Engineer: The target is an N-acetyltransferase domain-containing protein from Ilumatobacter: MITVRRATLDDFDVMAAAYTAAWREGFRHMFAADVFADDRFDAERREECRASTLQDHIDTYVAENESRVAGFVTASKRGRIVEVDDVWVHPHSWGCGAASALISRVEDDLRAVGGRMLTTWVPEDSPVGRRFFEKIGWRPTGNIELLAVYPQNPNRIFEYSRTLA

The starting binder is a nanobody: QVQLVESGGGLVQAGGSLRLSCAASGSIFRLNTMGWYRQAPGKQREVVATSFRGGSTEYADSVKGRFTISRDNDKNTVDLQMNNLKPEDTADYYCRALGFSSPFIVRLYWGQGTQVTVSS

How does it sit?

Analyst: Every structure and every verdict on binding here comes from computation, not measurement. Numbering is sequential along each chain, with no antibody scheme.

CDR3 does most of the touching. Its Phe100 lies against target Phe27 and Met30, and its Phe104 against a helix bearing target Phe132 and Phe133. Binder Ser101 and Val106 pair backbones with target strand residues Val87 and Trp121, while binder Arg107 forms salt bridges with target Asp85 and Asp86. CDR1 meets the target helix carrying Glu44 and Glu48.

Engineer: What does F29L do in CDR1?

Analyst: It ranks higher and becomes the incumbent, the design that subsequent mutations build on. Neither side chain touches the target steadily, and binder Leu31 and Arg96 lose contacts, so the interface does not explain the gain.

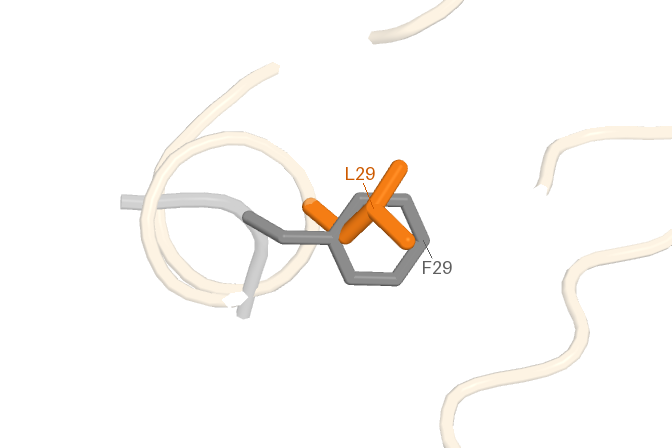
F29L has no target residue near enough to draw; close-ups show the old side chain in gray, the new in orange and target residues in blue. These views use one predicted model apiece and draw its polar contacts as dashes; the description keeps to bonds found in a majority of the models.

Engineer: And S101D, in CDR3?

Analyst: The calculation strongly disfavors it, so the incumbent stays. Binder Ser101 hydrogen-bonds to the backbone of target Asp85 and rests against Asp86. The variant cannot be placed reliably, but a carboxylate beside those acids would plausibly be repelled.

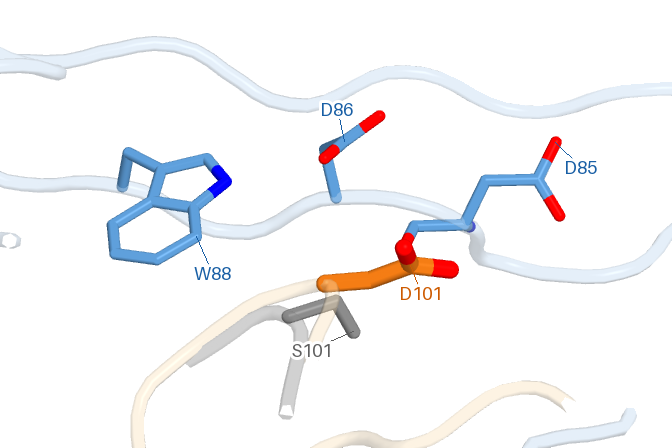
S101D is shown with target Asp85, Asp86 and Trp88.

Engineer: How about L98I+L108I, also in CDR3?

Analyst: Predicted affinity increases, and both are kept. Binder Ile98 still touches target Leu147, while Ile108 retains target Trp121 and Glu145 and adds Ile157. Binder Thr33 and Phe52 gain contacts with the target loop at Ala148 and Tyr150, although Ser101 loses its backbone bond to target Val87. Branching nearer the backbone may fit better, but neither mutation can be credited alone.

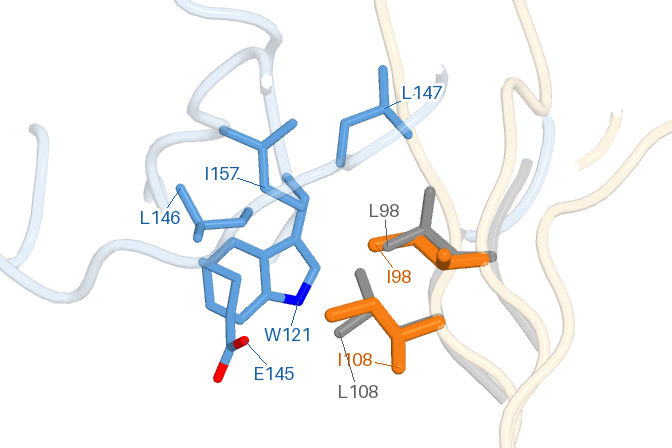
L98I+L108I is shown with target Trp121, Glu145, Leu146, Leu147 and Ile157.

Engineer: What comes of E58F+I105P+V106L, spanning CDR2 and CDR3?

Analyst: It ranks far lower and is dropped, with no dependable pose to inspect. In the incumbent, Glu58 only grazes the target, Ile105 sits against target Val87 and Phe133, and Val106 pairs backbones with target Trp121. Proline could distort that pairing, though the trial does not separate the mutations.

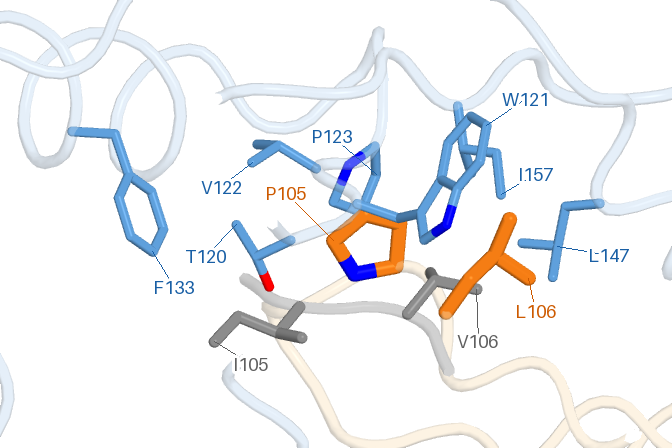
I105P+V106L is laid onto the earlier design's pose, near target Trp121, Pro123, Phe133 and Ile157.

Engineer: T33A+F52L+S101A changes each CDR. How does it fare?

Analyst: The set is predicted to be helpful and joins the incumbent. Binder Ala33 gives up threonine's hydrogen bond to the backbone of target Ala148. Binder Leu52 keeps Ala148 but leaves target Tyr150 and Pro151. Binder Ala101 loses the hydroxyl's bond to target Asp85 and restores backbone pairing with Val87. That pairing may outweigh the losses, but CDR1 contacts also shift, so the cause is uncertain.

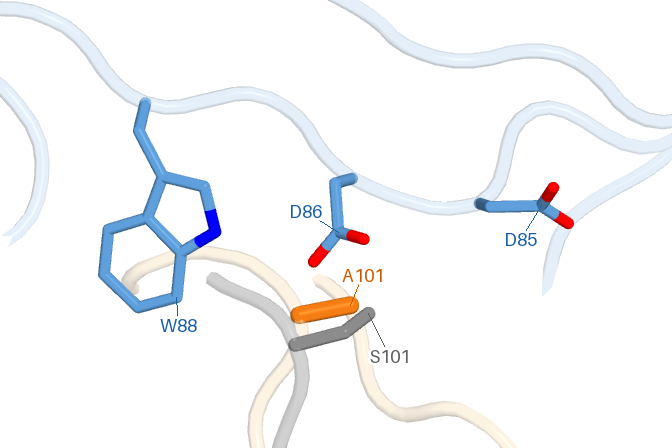
S101A appears beside target Asp85, Asp86 and Trp88.

Engineer: What about R96H+I98V+F104A in CDR3?

Analyst: Predicted affinity decreases, and none is kept. Binder Arg96 forms a salt bridge with target Glu145 and hydrogen-bonds to the backbone of Leu146 and Leu147, whereas histidine holds no lasting contact. Binder Val98 still reaches target Leu147. Binder Ala104 merely brushes the surface where phenylalanine covers target Gly129, Phe132 and Phe133. Losing either the polar anchor or the aromatic packing could account for the decline.

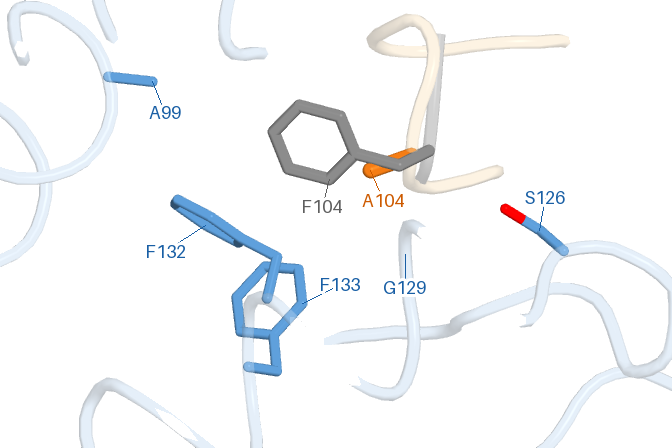
F104A is shown with target Ser126, Gly129, Phe132 and Phe133.

Engineer: Back in CDR1, what does R30L do?

Analyst: It is favored by the calculation and carried forward. Binder Arg30 touches target Trp23 and forms a salt bridge with Glu48, but lies near the target's positively charged Arg45. Leucine nestles against target Trp23, Phe31 and Phe41. Filling that aromatic patch and removing the repulsion seem worth more than the salt bridge.

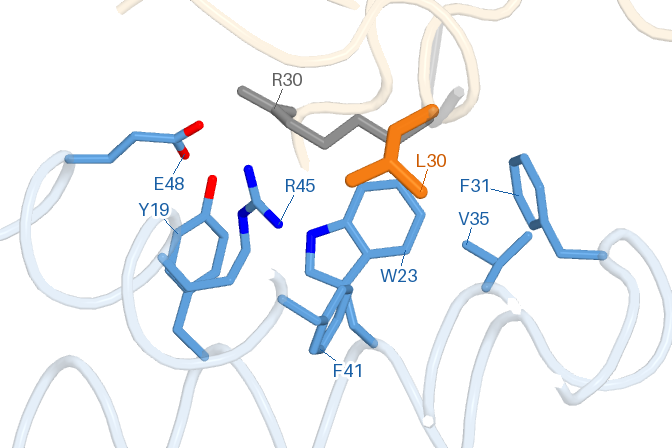
R30L appears among target Trp23, Phe31, Phe41, Arg45 and Glu48.

Engineer: And nearby N32Q?

Analyst: It is predicted to be harmless but ranks about the same, so the incumbent keeps Asn32. Both amides lean on target Leu147, and the extra length finds no new partner.

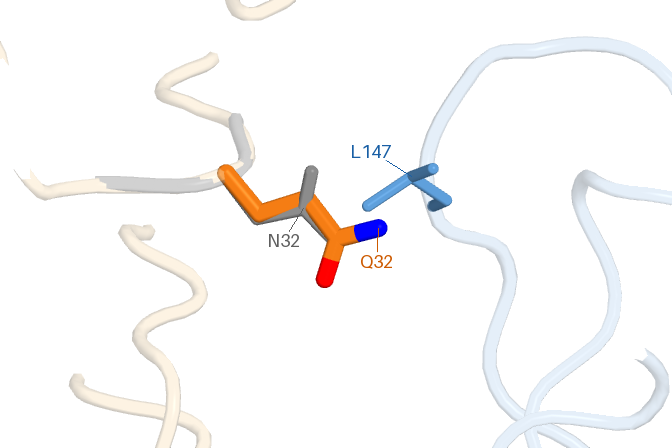
N32Q is shown beside target Leu147.

Engineer: How does R96L+R107V fare in CDR3?

Analyst: Predicted affinity decreases sharply, and both arginines stay. Binder Leu96 touches target Leu147 but cannot reproduce the Glu145 salt bridge or the bonds to the backbone. Binder Val107 loses the salt bridge to target Asp86 and hardly reaches Asp85. These acidic sites probably suit long, positive side chains.

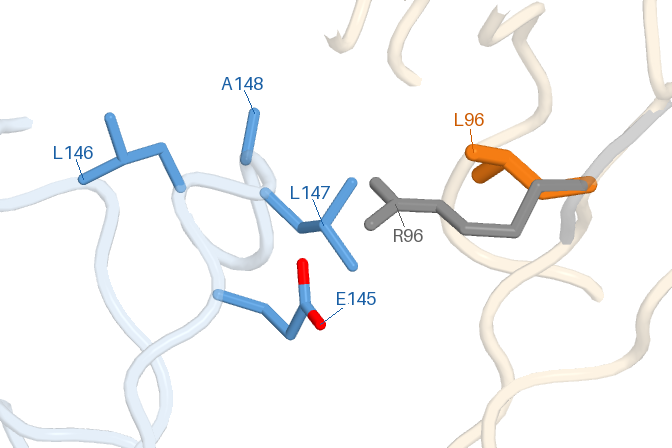
R96L is shown with target Glu145, Leu146, Leu147 and Ala148.

Engineer: What about R96I alone?

Analyst: It ranks lower and is discarded. Like leucine, isoleucine trades the polar network for contact with target Leu147, and binder Asn32, Ala33 and Val47 lose their hold on that target loop. This isolates the value of binder Arg96. The steeper fall of the preceding pair suggests that Arg107 matters too, although the replacements at position 96 differ.

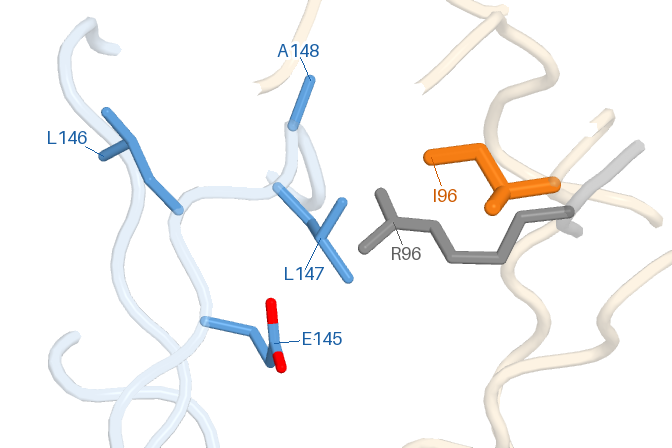
R96I appears with target Glu145, Leu146, Leu147 and Ala148.

Engineer: L52F restores the starting residue in CDR2. What happens?

Analyst: The reversal is predicted to be harmful, so Leu52 remains. Leucine touches target Leu147 and Ala148, while phenylalanine keeps only Ala148. Binder Ala33, Thr50 and Arg53 also lose contacts, despite gains in CDR3. The ring may be too bulky for its neighbors to settle.

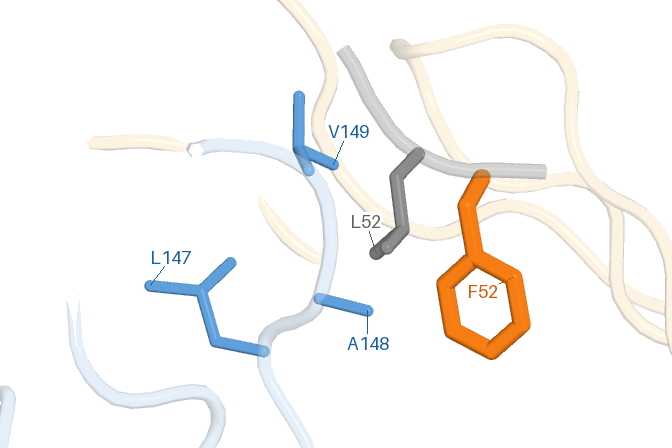
L52F is shown with target Leu147, Ala148 and Val149.

Engineer: And F100W in CDR3?

Analyst: The calculation disfavors it, and Phe100 stays. Both rings contact target Trp23, Phe27, Met30 and Phe31. Elsewhere, binder Asp61 loses a hydrogen bond to target Tyr150, but the local contacts offer no clear explanation.

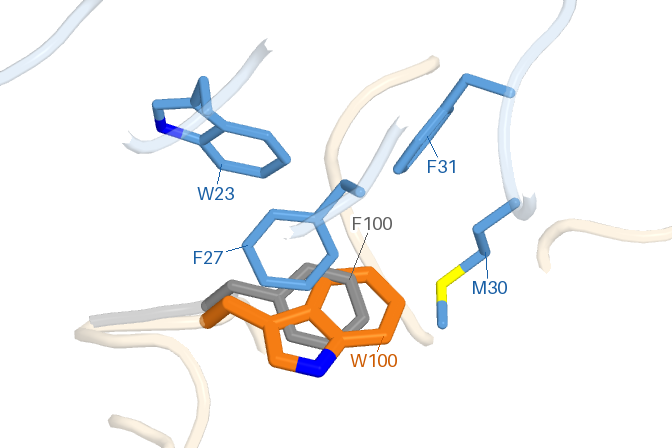
F100W appears among target Trp23, Phe27, Met30 and Phe31.

Engineer: What does L30S+R53S+R107Q do across the CDRs?

Analyst: It ranks far lower, leaving the incumbent unchanged. Binder Ser30 keeps target Trp23 but loses Phe31 and Phe41. Binder Ser53 loses arginine's hold on target Met30, including a bond to its backbone, and only skims Phe31. Binder Gln107 touches target Asp85 without a salt bridge to Asp86. Any of these losses could contribute.

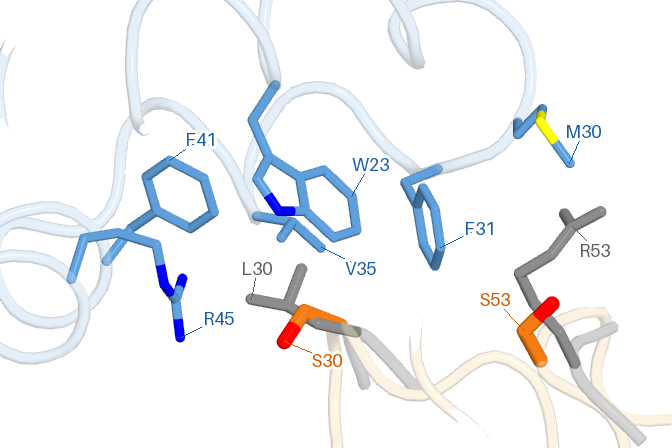
L30S+R53S is shown with target Trp23, Met30, Phe31 and Phe41.

Engineer: How about A101E in CDR3?

Analyst: It is predicted to be very harmful and is not kept. Glutamate preserves alanine's backbone bonds to target Val87 and Trp88, but presses against Asp85 and Asp86, with its charge close to the latter. Together with S101D, this points to electrostatic repulsion.

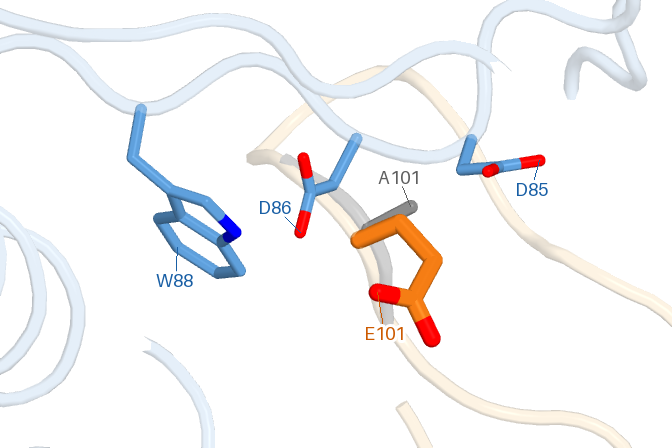
A101E appears beside target Asp85, Asp86 and Trp88.

Engineer: And S102N+I108V in the same loop?

Analyst: The pair is strongly disfavored by the calculation, so the incumbent stands. Binder Ser102 rests on target Val87, whereas asparagine bonds to that residue's backbone and touches target Trp88, which binder Pro103 lets go. Binder Val108 keeps target Trp121 but loses Glu145. A shifted loop or the shorter side chain at 108 might be responsible.

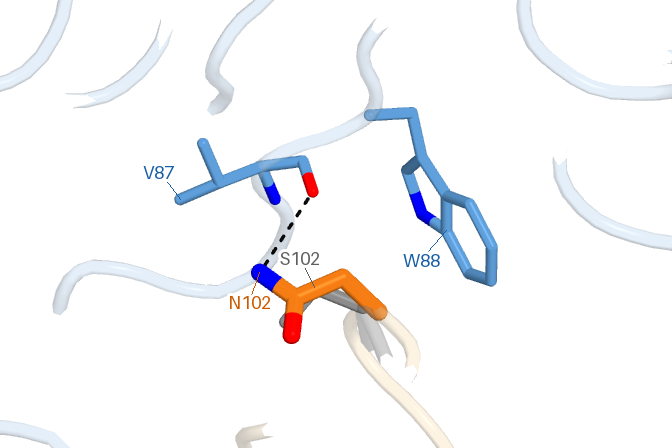
S102N is shown with target Val87 and Trp88.

Engineer: Which design is best overall?

Analyst: The one carrying F29L+R30L+T33A+F52L+L98I+S101A+L108I. It ranks far higher than the start, and its interface is predicted with confidence.

Its sequence is: QVQLVESGGGLVQAGGSLRLSCAASGSILLLNAMGWYRQAPGKQREVVATSLRGGSTEYADSVKGRFTISRDNDKNTVDLQMNNLKPEDTADYYCRAIGFASPFIVRIYWGQGTQVTVSS

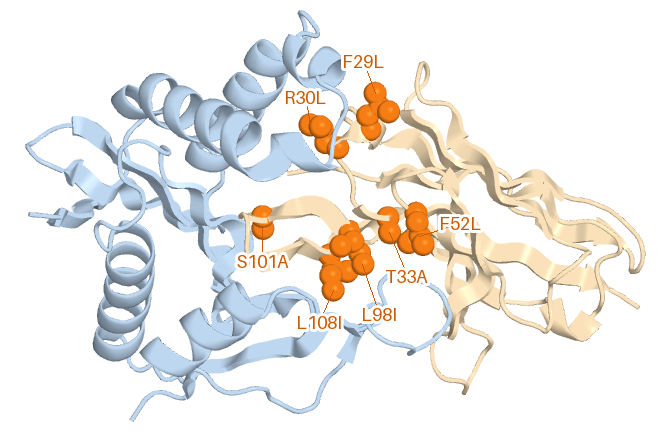
The whole final complex shows the target in pale blue, the binder in pale orange and side chains that differ from the start as orange spheres.

Engineer: So what does this target want from a binder?

Analyst: The predictions favor a CDR3 that pairs backbones with target Val87 and Trp121, with a small, uncharged residue at binder position 101. They favor hydrophobic side chains on the target's aromatic helices: binder Leu30 and Phe100 around target Trp23 and Phe31, and probably binder Phe104 and Ile105 at target Phe133. Target Glu145 appears to want binder Arg96, and target Asp86, less certainly, binder Arg107. Near target Leu147 and Trp121, the preferred design uses aliphatic Leu52, Ile98 and Ile108, though the isoleucines only enter together.

The calculation argues most clearly against acids at binder position 101, and also against removing Arg96 or enlarging Leu52 to phenylalanine or Phe100 to tryptophan. Proline at 105, asparagine at 102 and serine at 30 or 53 deserve caution, but that evidence comes only from combined mutations.